Side-chain changes in a minibinder against a PP-loop ATPase

The surface covered by the binder ran across several helices and loops of a putative PP-loop superfamily ATPase from Synergistales. It included a hydrophobic patch, a polar stretch of serine and asparagine, and several arginines. All structures and binding effects described here were model predictions, and experiments might show something different.

The target sequence was: MICFYLVMRMVFLPEQIKHAVGEAVCAYSMIEDGDNVLVGLSGGKDSTLLLLALKHLQQVSPTKFSITALTVDPTGGNFDALELRDFCKSLDIPHIYYPYPIFEIIKLRNESSPCSFCANMRRGILSGIAHEKGFAKLALGHHLTDAIVTLMLNMFYSGRFHTLQPKTWQSRTQTWVIRPLIYLPEKEILSAASLVKIPLSSPKCPYGDNTKRKFMKELLNEITKEAPQGEYSALTALKRALWTTSH

The starting design, a helical minibinder of 69 residues, was: YEDLIKLLLPFLYAELSEEHKAKLDTPEFEAIWDEFMEDLNAADELGDDIDQEEVKDKYKAKMKAFLFA

Each variant was made from, and compared with, the best design so far, called the reference. Its changes were carried forward only if it became the new reference.

The first variant changed Asn41 to Gln and Leu46 to Phe, both in the binder's fourth helix, and computed binding went down. Asn41 had hydrogen-bonded with target Ser116, Phe117 and Asn120, while Leu46 had rested against target Leu153 and Tyr157. The longer glutamine may have fitted poorly, but the complex could not be modelled reliably and the two effects could not be separated.

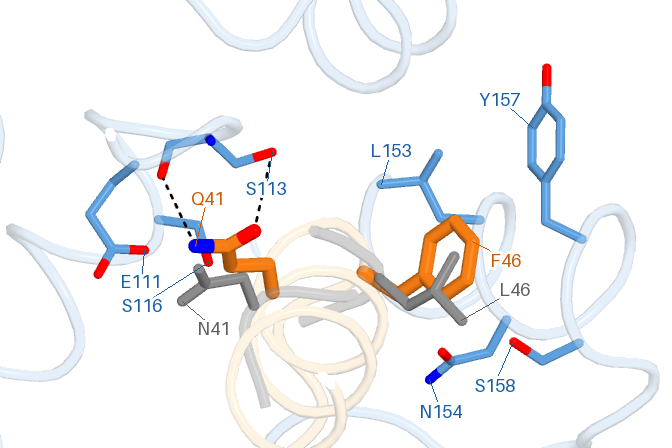
Asn41 to Gln and Leu46 to Phe near target Ser116, Leu153 and Tyr157, with old side chains gray, new ones orange and target residues blue. Dashes in these pictures mark polar contacts in a single prediction; the discussion ignores those that don't recur across predictions.

Changing Leu7 to Ala and Leu8 to Phe in the first helix gave a variant predicted to bind more weakly. Leu7 had covered target Tyr100 and Ile125, and Leu8 had met target Asn120 and Met121. No dependable arrangement emerged, so a gap left by alanine and crowding by phenylalanine were only possible explanations.

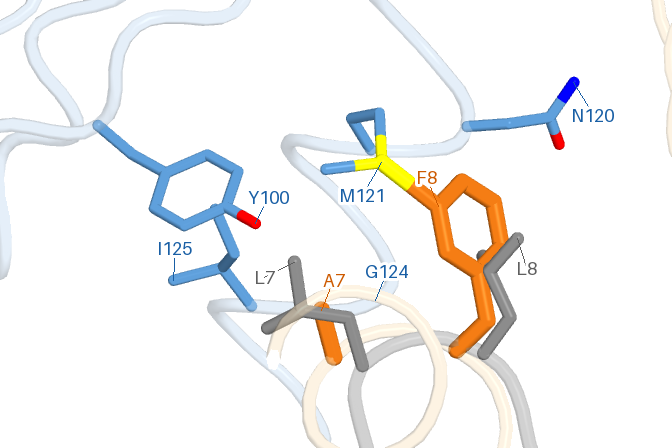
Leu7 to Ala and Leu8 to Phe beside target Tyr100, Asn120, Met121 and Ile125.

When Asn41 was changed to Ala, computed binding stayed about level. Alanine gave up the asparagine's hydrogen bonds and only grazed target Ser113 and Ser116. New contacts elsewhere may have compensated, including hydrogen bonds from binder Asp44 to target Asn120 and from binder Tyr1 to target Arg109.

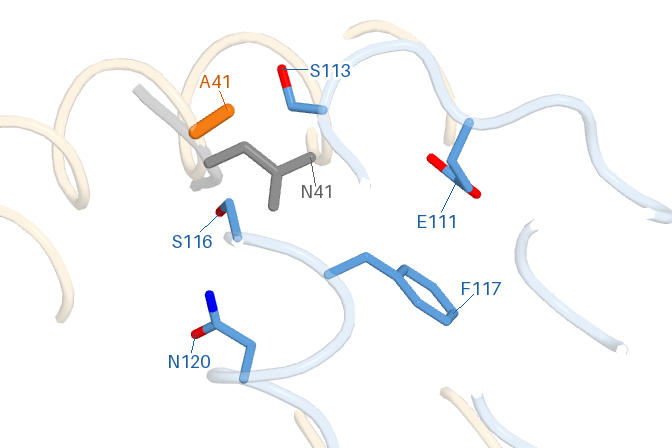
Asn41 to Ala with target Ser113, Ser116, Phe117 and Asn120.

Leu40 to Gly, combined with Leu46 to Phe, lowered computed binding. Leu40 had lain against target Asn120, and the variant's own contacts were too uncertain to read. Glycine offers no side chain for packing and tends to loosen helices, which may have unsettled the fourth helix.

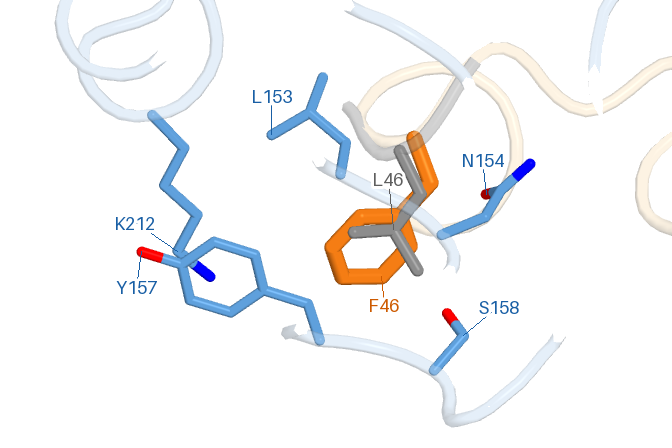
Leu46 to Phe with target Leu153, Tyr157 and Lys212.

A variant carrying Trp33 to Gln and Asn41 to Leu, both in the fourth helix, was predicted to bind more weakly. Trp33 had only brushed target Arg109, whereas Asn41 had sat closely among polar groups. A branched hydrocarbon may have suited that site poorly, although there was no trustworthy model of the complex to confirm it.

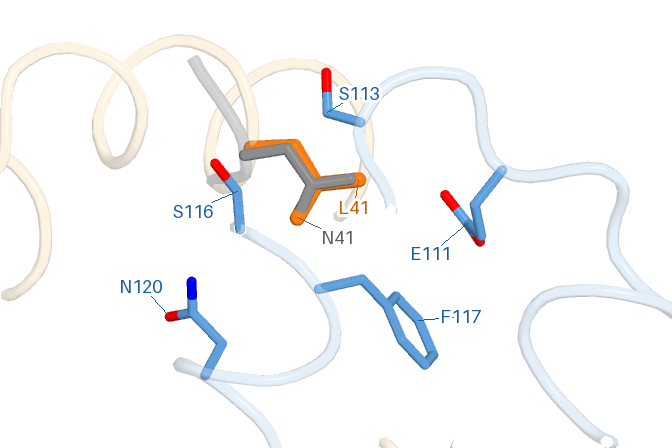
Asn41 to Leu among target Ser113, Ser116, Phe117 and Asn120.

Asp57 to Leu, in the fifth helix, left computed binding essentially unchanged. The salt bridge to target Arg172 disappeared, leucine found no lasting partner, and binder Glu45 lost its backbone hydrogen bond to target Asn210. The bridge seemed dispensable, perhaps because binder Glu53 also paired with that arginine.

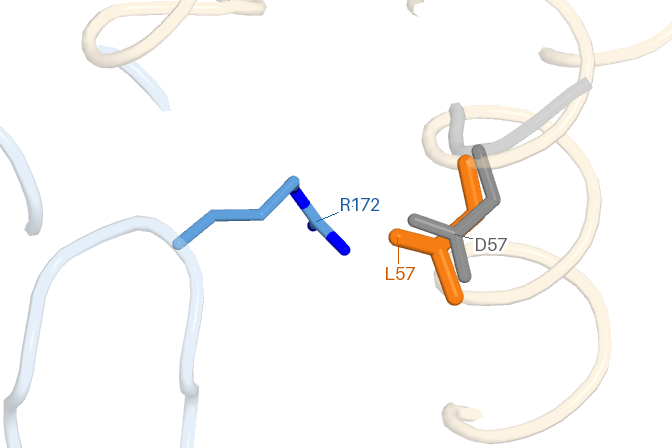
Asp57 to Leu beside target Arg172.

With Asp3 to Tyr in the first helix and Glu45 to Ser in the fourth, computed binding fell. Asp3 had scarcely reached target Tyr100, while Glu45 had leaned on target Asn210 and formed a backbone hydrogen bond with it. Serine may have been too short to preserve that packing, but the binder could not be placed with confidence and either change could have been responsible.

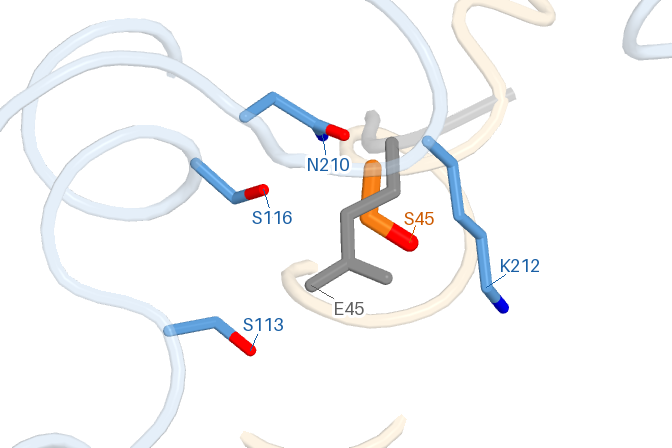
Glu45 to Ser near target Asn210 and Lys212.

Asp51 to Leu, in the fifth helix, raised computed binding. A salt bridge to target Arg160 gave way to a glancing contact, and target Arg123 switched partners from binder Asp49 to Asp44. Removing a charge from this acidic stretch may have let its neighbours settle better, though the contacts did not clearly explain the gain. This variant became the reference.

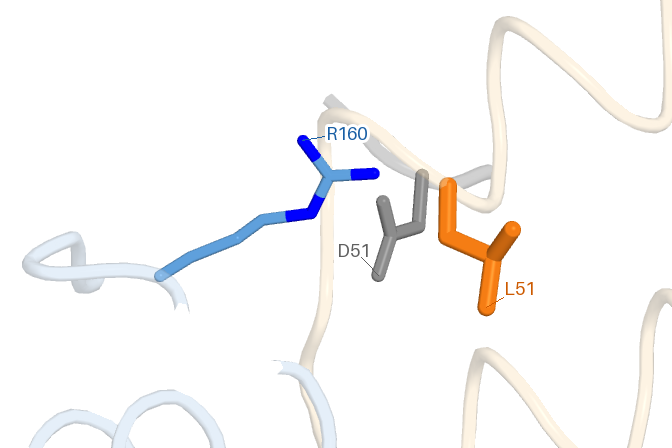
Asp51 to Leu beside target Arg160.

Changing Tyr1 to Arg at the binder's N terminus and Leu7 to Gln weakened predicted binding. Tyr1 had hydrogen-bonded to target Arg109, and its replacement brought two positive charges together. Gln7 kept the leucine's neighbours and added a hydrogen bond to target Tyr98, but placed a polar amide on the hydrophobic patch. Either mismatch could have mattered, as could the loss of the bridge from binder Glu53 to target Arg172.

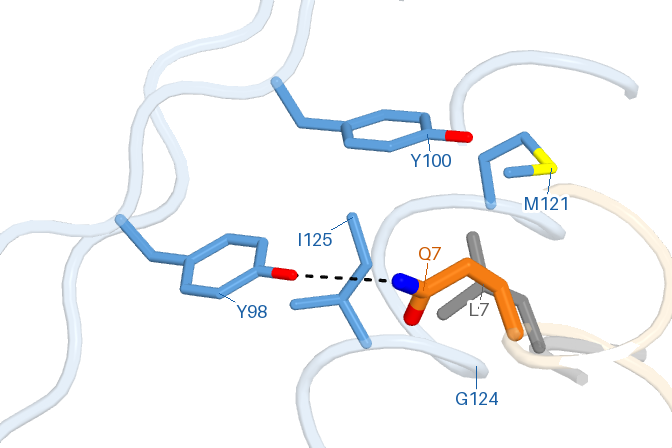
Leu7 to Gln with target Tyr98, Tyr100, Met121 and Ile125.

The variant combining Phe11 to Asp in the second helix with Asp49 to Glu in the fifth was predicted to bind far more tightly. Phe11 had rested on target Ser171 and Arg172, and aspartate stayed against the arginine while adding a salt bridge. Asp49 had only skimmed target His162 in the reference, whereas the longer glutamate paired with target Arg179. The new charge pairs probably outweighed the lost bridge from binder Asp44 to target Arg123, although their separate shares were unknown. Both changes entered the reference.

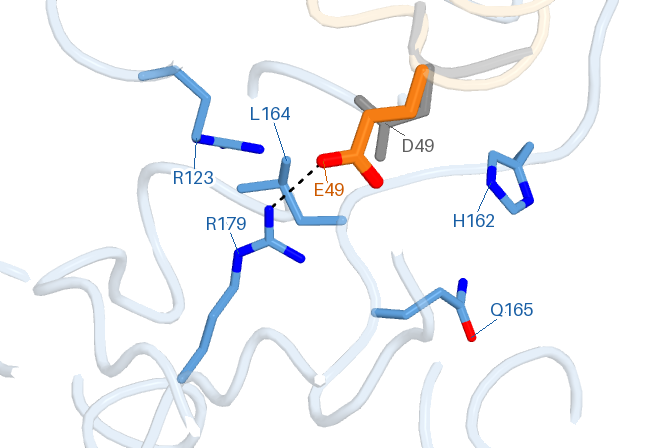
Asp49 to Glu with target Arg123, His162 and Arg179.

Asp11 to Lys, made together with Asp57 to Glu, sent computed binding sharply down. Glu57 preserved its predecessor's salt bridge to target Arg172, but Lys11 hardly reached that residue. The likelier cause was therefore the charge reversal at position 11, which removed an attraction and set a positive group near the arginine.

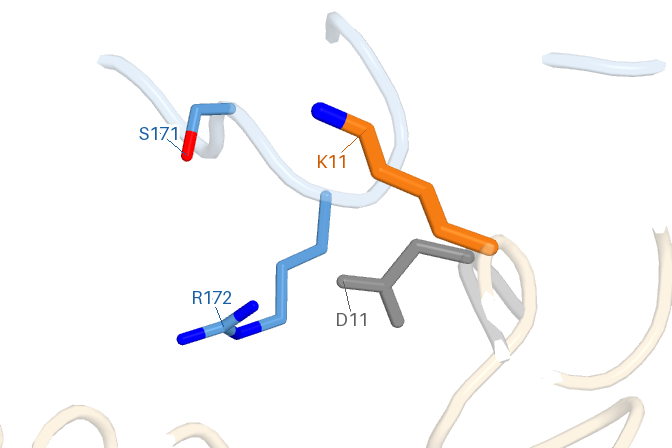
Asp11 to Lys beside target Ser171 and Arg172.

After Tyr1 to Met and Leu7 to Val, computed binding went up. Position 1 had little contact with target Arg109 before or after. Valine retained target Tyr100 and Ile125 and also met Met121 and Gly124. Elsewhere, binder Leu4 gained packing against target Ile105 and Arg109, and binder Glu30 paired with the same arginine. The shorter valine may have let the first helix sit closer, though it was not tested alone. The pair was carried into the new reference.

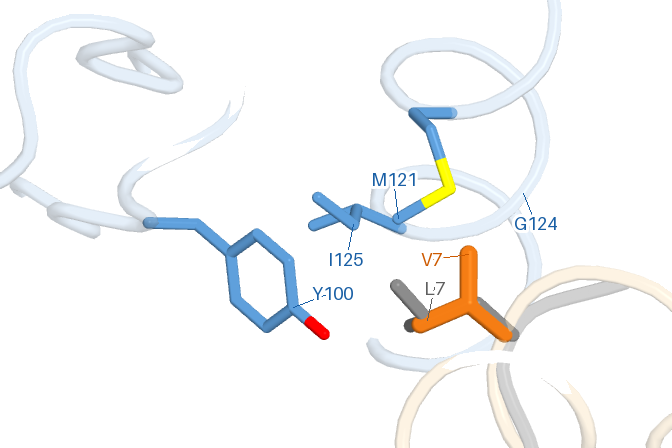
Leu7 to Val with target Tyr100, Met121, Gly124 and Ile125.

Leu46 to Phe on its own made little difference to predicted binding. The ring kept contact with target Tyr157 and reached Lys212, and backbone hydrogen bonds formed to target Asn154, while binder Asn41 lost its packing against target Phe117. This tolerance suggested that the accompanying changes at positions 41 and 40 had caused the earlier losses, although the reference had since changed.

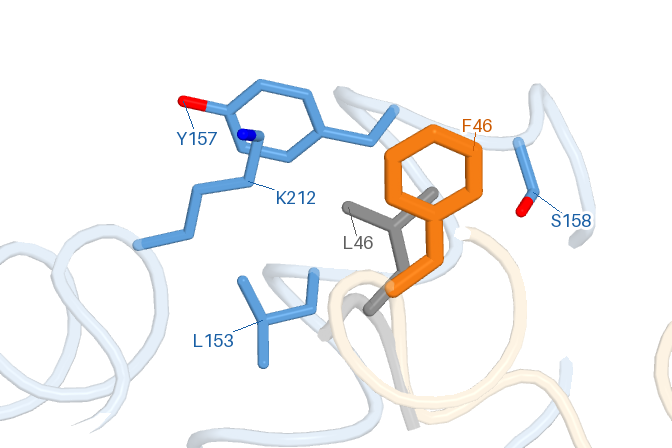
Leu46 to Phe near target Tyr157, Ser158 and Lys212.

A variant with Asp11 to Leu and Leu40 to Pro was predicted to bind much more weakly. Leu11 touched target Arg172 and Gln174 but could not form a salt bridge. Pro40 lost contact with target Asn120, and neighbouring binder Asn41 lost its hold on target Ser113 and Ser116. Proline lacks the backbone amide hydrogen that a helix needs, so distortion of the fourth helix and the missing charge may both have contributed.

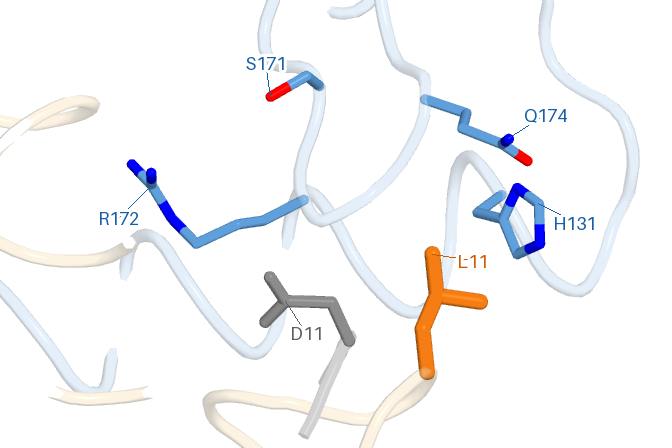
Asp11 to Leu with target Ser171, Arg172 and Gln174.

Computed binding held roughly steady when Trp33 was changed to Gln alone. Neither side chain made more than marginal contact with target Arg109, and gains and losses elsewhere appeared to balance. Binder Leu4, for example, exchanged target Ile105 for Phe117. The result pointed tentatively to Leu41 as the harmful member of the earlier pair.

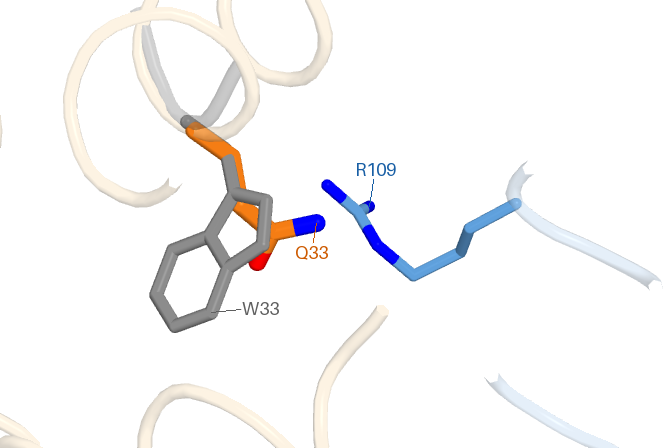
Trp33 to Gln beside target Arg109.

Asp3 to Glu with Glu53 to Gln gave a variant predicted to bind about as tightly as the reference. Position 3 remained at the fringe of target Tyr100. In the fifth helix, Gln53 replaced a salt bridge to target Arg172 with a hydrogen bond, which apparently sufficed while binder Asp11 and Asp57 supplied negative charge.

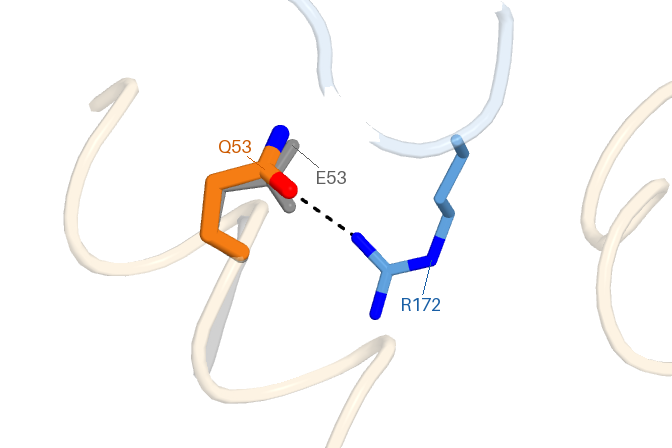
Glu53 to Gln beside target Arg172.

The best design overall carried Tyr1 to Met, Leu7 to Val, Phe11 to Asp, Asp49 to Glu and Asp51 to Leu. It was predicted to bind far more tightly than the starting design, through a confidently modelled interface.

Its sequence was: MEDLIKVLLPDLYAELSEEHKAKLDTPEFEAIWDEFMEDLNAADELGDEILQEEVKDKYKAKMKAFLFA

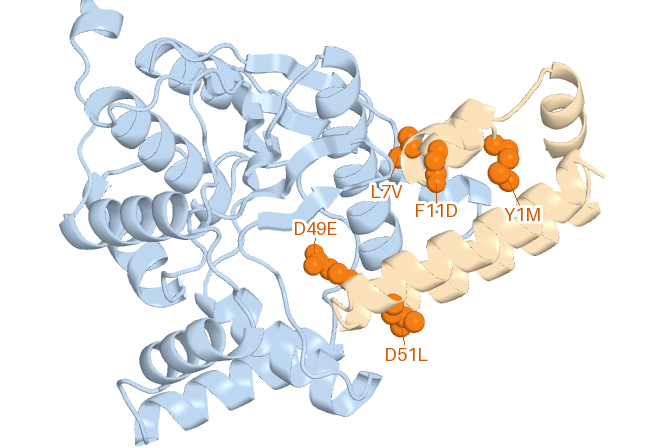
The whole final complex, with the target pale blue, the binder pale orange and side chains that differ from the start as orange spheres.

Taken together, the predictions favored acidic side chains within reach of the target's arginines, especially binder Asp11 against Arg172 and binder Glu49 against Arg179. They also favored compact aliphatic residues, binder Leu4, Val7 and Leu8, over the patch around target Tyr100, Met121 and Ile125. An intact fourth helix held Leu40 and Asn41 against target Asn120, with alanine also accepted at 41. Not every salt bridge was useful, since leucine was preferred to aspartate at binder position 51 and neutral residues were tolerated at 53 and 57. The changes to avoid, all inferred from paired variants, were lysine or leucine at binder position 11, arginine at 1, a polar residue at 7, glycine or proline at 40, and side chains bulkier than asparagine at 41.